The target is an ABC-type transport auxiliary lipoprotein component domain-containing protein from Sphaerotilaceae.

Target sequence: MPGMIDRRPARPLRSMPALLAAMACALLAGCGTPARPLESSLTDMESLQLRSWLSPQLRRNIDLLPVSGGQETSRWWGSRINAMTLNQTYQESLRRLGLMPDVPDTGRYQLQVEVLALAQPNVPVLPEVAISVRYTLTERAAGGGKVLYQRTLRTTQKAGVDDSLNPSEQLRIATEAALRNNIADLIRDLASLSLPV

Starting binder: MTKLELYEEMSKEMKEFFEEAIDVAEEMPPAPPNDDGGIFIHFNLGGDEDPFNGKPANANEEIREKIKELKKKFKRLRKKYEKKFKELQ

The two are predicted to dock like this:
Amino acid sequence: MPGMIDRRPARPLRSMPALLAAMACALLAGCGTPARPLESSLTDMESLQLRSWLSPQLRRNIDLLPVSGGQETSRWWGSRINAMTLNQTYQESLRRLGLMPDVPDTGRYQLQVEVLALAQPNVPVLPEVAISVRYTLTERAAGGGKVLYQRTLRTTQKAGVDDSLNPSEQLRIATEAALRNNIADLIRDLASLSLPV
Amino acid sequence: MTKLELYEEMSKEMKEFFEEAIDVAEEMPPAPPNDDGGIFIHFNLGGDEDPFNGKPANANEEIREKIKELKKKFKRLRKKYEKKFKELQ
């Protein structure tokens, strides 16, 4: 039962050289357990299946706008999401699906991604991570883009002992899966769009 | 009331709280690209942390008021269940 008991400060080191080394390692390594881009992006199997459903109009035609949201979480809670990780995750997912244009900013469409909420409960009986992301797909046009798709997708993933005995790793794995499932849901929605030629 | 029954009661009420908080977050107006908008929602019993980690820079006044009410609700829920668990000892 957590936060107060589990929130041990790791900060006080007893010698100056060890403290300086610890601070340097934290600064250089970005300490904590952030969600990993490859593990948060679509798998090879998911990409293969979903790619066959996407219309040709989307192929190499989606410019990803920089992802917004995803407040960096405290290292006290283990899992971290930041803008770099999110951008890498979406870029890798879109690239695996063949949706990214060869030259940046030349796509017919623009995808805006807004991470609205990440909920990470740290209680023994509610071990579910939830992520809510708003997506907007716009077709470029002179005089302003036309919105072709806008939806807020909420996905959840249960944190499981089966994945790890380390609670912080359990939350990281669940966060990665929730994000991956959110991306898969987006792509399923995009595959269902009726797009003009 | 058994300890398991109390955990189940708490779990139901906390799930409702998280769903309410996410609903508020989904009302956020658009944020500029690559901005630190949005809300991280962390929950634990026994912690002192604000369940809304970070500053939702894209929150308007209405959303900020809703977040303020959610913080009050969280504090009440935490105190409620901390007391109930102490009474089972």

Every structure and every change in binding described here is computed; none has been measured.

## Round 1

What does E26Q+N53Y, in the binder's first helix and second strand, do to the starting design, our initial reference?

Prediction: computed binding goes far down. Binder E26 forms a salt bridge with target R154, hydrogen-bonds to S132 and rests against L116 and T152. Neutral glutamine keeps the S132 bond and T152 contact but loses R154 and L116, while binder Y53 reaches target W77. The lost charge pair is a plausible cause, though two substitutions came together.

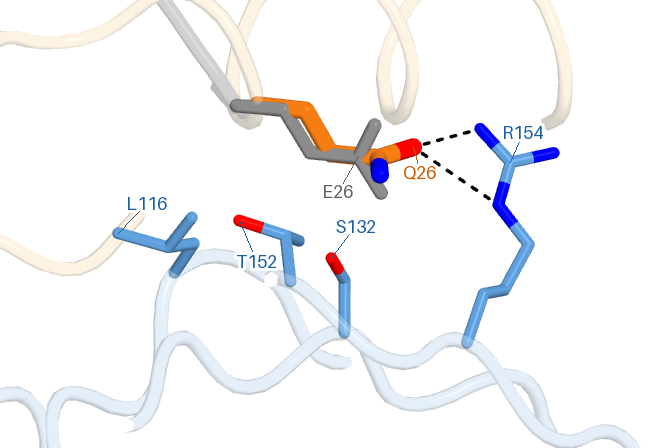
Binder E26Q beside target L116, S132, T152 and R154, with the old side chain gray, the new one orange and target residues blue. Throughout, dashed lines are the polar contacts of just the one model drawn; the text counts only contacts that most of the models share.

## Round 2

How does P33F+L45E fare in the binder's loops?

Prediction: this is a much poorer binder, with no reliably modelled position on the target. Binder P33 normally lies against target P66, and L45 grazes target V123. Losing proline's rigidity or putting charge near a valine could each be costly.

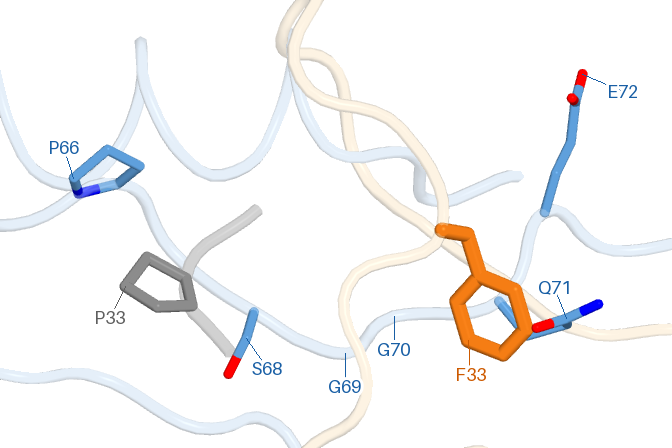
P33F overlaid on the reference pose, near target P66 and S68 through E72.

## Round 3

What about two large aromatics, D23W+A31Y?

Prediction: binding is greatly reduced, and the complex is too uncertain to read. Tryptophan cannot replace binder D23's salt bridge to target R154. Binder A31 bonds to target E114 through its backbone, a close approach that tyrosine might crowd.

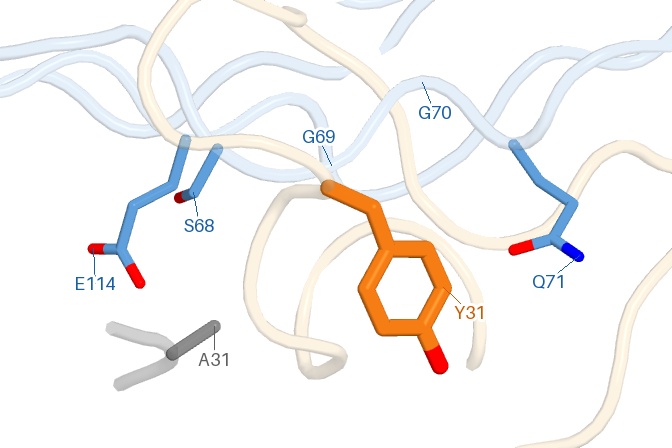
A31Y overlaid on the reference pose, near target S68 through Q71 and E114.

## Round 4

How do the polar substitutions P30T+I41N compare?

Prediction: a far weaker binder is expected, with no dependable placement. Binder P30 only brushes target E114 and R134, but I41, in the first strand, shares backbone hydrogen bonds with target L118 and Q120. Asparagine favors strands less than isoleucine does and may unsettle this pairing, although P30T could contribute.

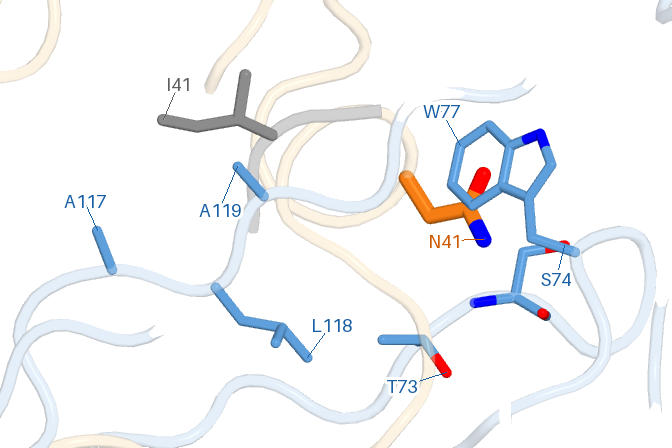
I41N overlaid on the reference pose, near target T73, S74, W77 and A117 through A119.

## Round 5

What follows from Y7D+E26Y, both in the first helix?

Prediction: computed binding falls sharply, leaving the binder's position unresolved. Binder Y7 covers target P124 and V125, a nonpolar patch ill suited to aspartate. Tyrosine at 26 also removes the charge that pairs with target R154. Either change could be responsible.

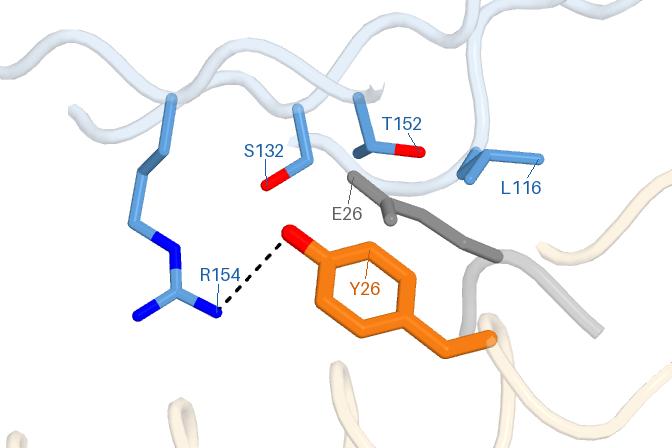
E26Y near target L116, S132, T152 and R154.

## Round 6

Does H42M, in the first strand, change anything?

Prediction: binding is about the same, so the starting design remains the reference. Methionine lies against target W77, as histidine did. The binder shifts, and its F43 loses backbone bonding to target N122. Histidine itself appears dispensable here.

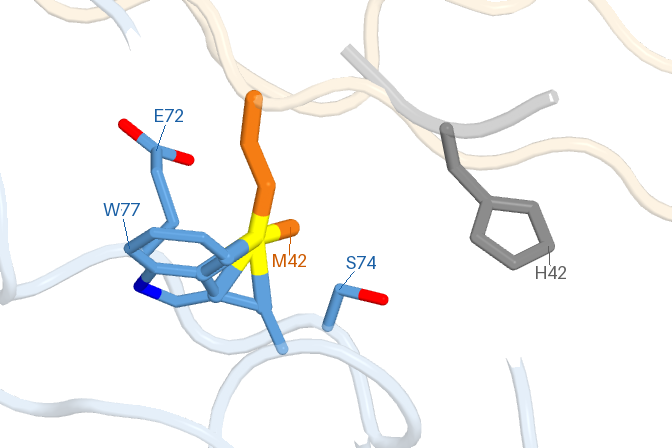
H42M near target E72, S74 and W77, with the old binder overlaid on the new pose.

## Round 7

Where does A25D+F40V leave the design?

Prediction: it becomes a much poorer binder whose docking is uncertain. Binder A25, in the first helix, sits just within reach of target L116 and A117, unpromising neighbors for a charge. Binder F40 presses against target T73 and L118, and the smaller valine may leave a gap. Their separate costs are unknown.

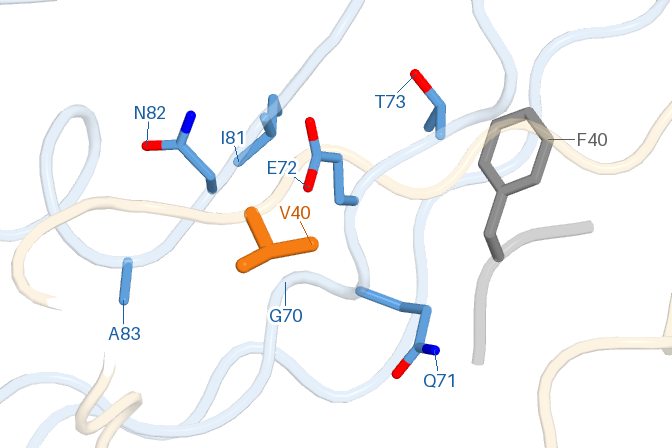
F40V overlaid on the reference pose, near target G70 through T73 and I81 through A83.

## Round 8

What happens with I39K alone?

Prediction: binding is reduced. Binder I39 pairs its backbone with target L116 and L118, whereas lysine holds no consistent contact. The binder moves, and the losses run along its strand: I41 from target Q120, H42 from W77, and F43 from N122. A branched, nonpolar side chain probably helps position the whole strand, even where the backbone makes the bonds.

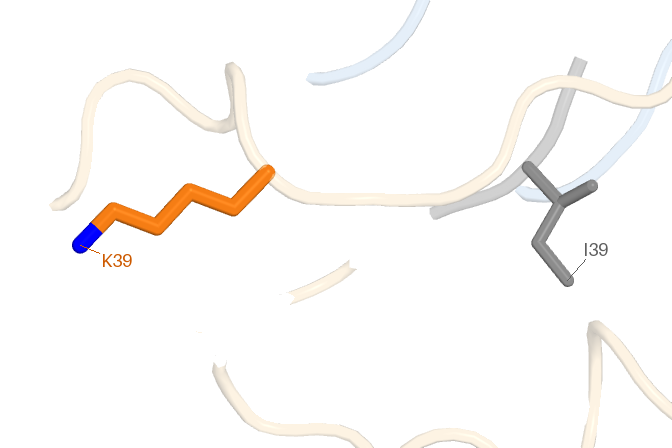
I39K with the old binder overlaid on the new pose and no target residue close enough to draw.

## Round 9

How does P51Y, in the second strand, fare?

Prediction: computed binding goes up, and this variant becomes the reference. Proline has no lasting contact with the target, and tyrosine only skims target W77. So little contact hardly explains the gain. Replacing proline restores a backbone NH, which might steady the binder's own strand.

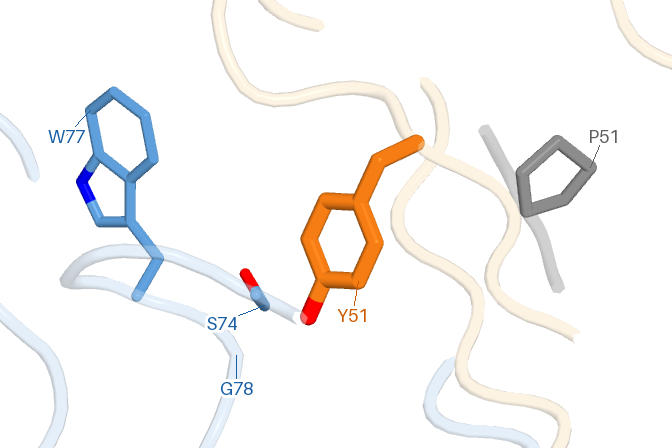
P51Y near target S74, W77 and G78, with the old binder overlaid on the new pose.

## Round 10

What does the charge reversal E26K do?

Prediction: the variant is expected to bind far more weakly, and no trustworthy complex emerges. Lysine puts a positive charge where glutamate paired with target R154, suggesting repulsion in place of attraction. This time the loss belongs to binder position 26 alone.

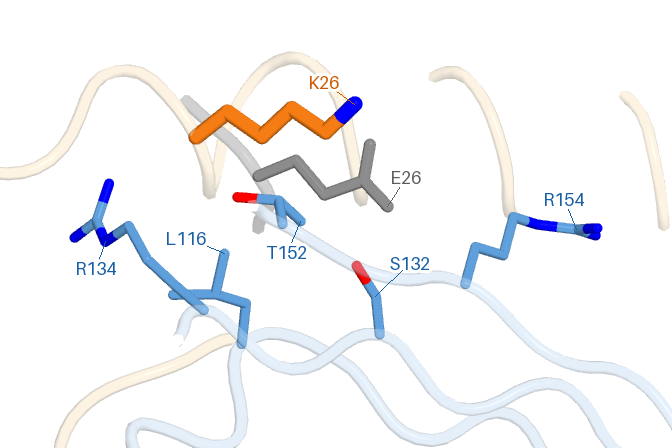
E26K near target L116, S132, R134, T152 and R154.

## Round 11

And a charge reversal in a loop, D36K?

Prediction: binding is essentially unchanged, and the reference stays. Both side chains merely brush target G69 and Q71. Elsewhere, binder I39 gains backbone bonding to target L118, while binder M14 leaves target P121 and V123. With no charged partner among its contacts, position 36 seems indifferent to sign.

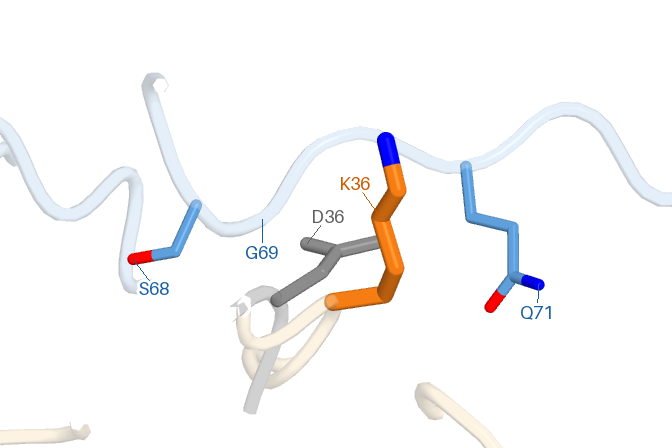
D36K near target S68, G69 and Q71.

## Round 12

What comes of a tyrosine on each strand, H42Y+N53Y?

Prediction: this is a better binder and becomes the reference. In the previous reference, binder H42 hydrogen-bonds to target Q120. Y42 instead meets target W76, N122 and L171 and hydrogen-bonds to N122, so its ring and polar character may suit this mixed surface. Binder Y53 lightly touches target E72. Binder P32 and N34 gain backbone bonds around target P66 and S68, while binder M14 loses target P121 and E26 loses L116.

Neither tyrosine can claim the gain alone. Still, N53Y's presence here makes E26Q the likelier culprit in round 1.

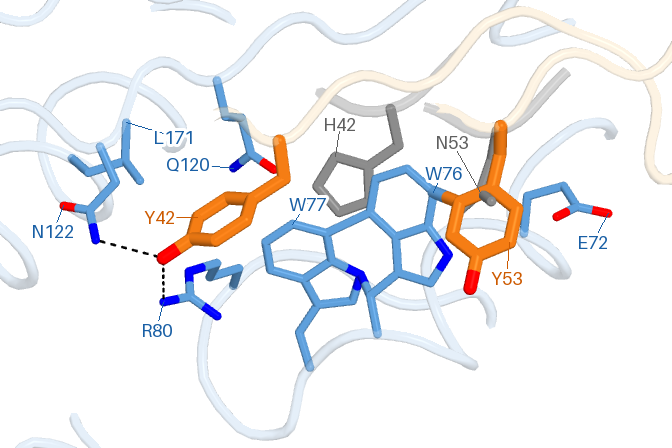
H42Y+N53Y near target E72, W76, W77, R80, Q120, N122 and L171, with the old binder overlaid on the new pose.

## Round 13

How does E26Y behave by itself?

Prediction: binding is severely reduced, with no credible docking. Tyrosine offers a hydroxyl and a broad ring, but no negative charge for target R154. Glutamine, lysine and tyrosine at binder position 26 all lack that charge, and all accompany large losses.

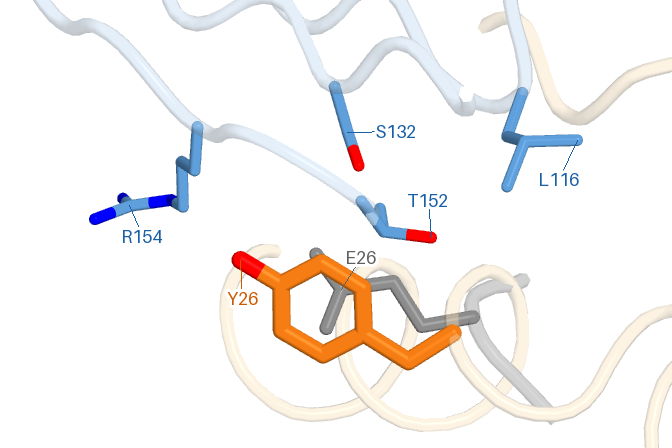
E26Y beside target L116, S132, T152 and R154.

## Round 14

What is the effect of A25H+Y51L?

Prediction: computed binding drops steeply, and the arrangement is uncertain. Binder A25 now nestles against target L116, where histidine may be too bulky. Leucine also removes binder Y51's ring, which grazes target W76 in this reference. The two effects cannot be separated.

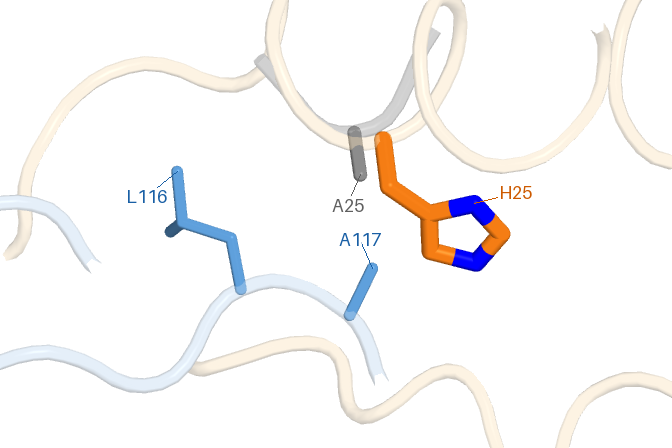
A25H near target L116 and A117.

## Round 15

How about A25K+K55I?

Prediction: a far poorer binder results, again without a reliable placement. Binder K55, in the second strand, has no persistent target contact, which points suspicion at the long, charged lysine beside target L116. Every replacement of A25 has accompanied a large loss, though always alongside another substitution.

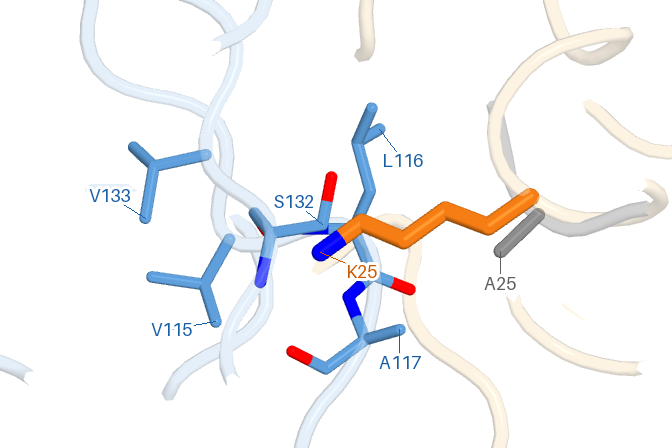
A25K overlaid on the reference pose, near target V115 through A117, S132 and V133.

## Round 16

What does D36P+N44D do at either end of the first strand?

Prediction: binding is improved, and both substitutions are kept. Binder position 36 trades target Q71 for E72, and proline may stiffen its loop. Binder D44 keeps asparagine's contact with target N122 and adds a hydrogen bond. Binder N34 gains a hydrogen bond to target Q71 and Y53 settles against E72, while Y42 loses W76. The credit belongs to the pair.

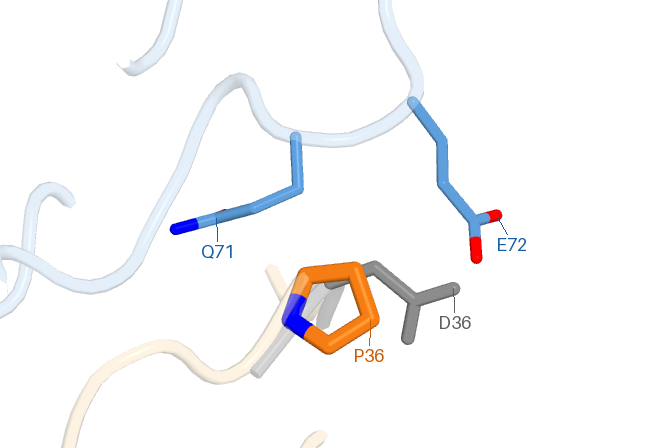
D36P near target Q71 and E72.

## What the target wants

The best design carries D36P+H42Y+N44D+P51Y+N53Y. It is a far better predicted binder than the start, with a confidently modelled interface.

Final binder: MTKLELYEEMSKEMKEFFEEAIDVAEEMPPAPPNDPGGIFIYFDLGGDEDYFYGKPANANEEIREKIKELKKKFKRLRKKYEKKFKELQ

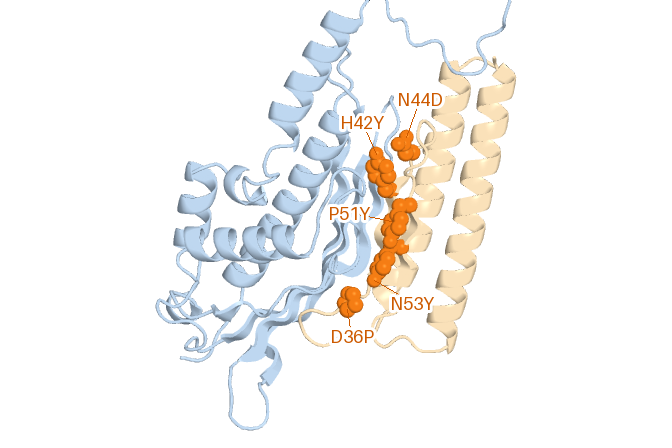
The whole final complex, with the target pale blue, the binder pale orange and side chains that differ from the start as orange spheres.

The predictions favor an acidic helix face toward target R154. Binder E26 has the strongest support, with D23 sharing that partner. They also favor a small residue at binder position 25 beside target L116, though that evidence comes from paired substitutions. Binder Y7, M10, F18 and I22 supply nonpolar cover for target P124, V123, P121 and A117; of these, only Y7 was varied.

The binder's first strand pairs with the target backbone from L116 to N122, and the favored designs keep I39, F40 and I41 hydrophobic. The preceding loop grips target P66 through G69 largely by backbone bonds, with compact A31 and rigid P33 retained.

Predicted gains come around this core: tyrosine at binder position 51, hydrogen-bonding Y42 and D44 toward target N122, and P36 and Y53 toward target E72. Only Y51's benefit is isolated. The predictions argue against removing the charge at 26, putting lysine at 39 and, less conclusively, enlarging 25 or trading the binder's hydrophobic interface residues for polar or smaller ones.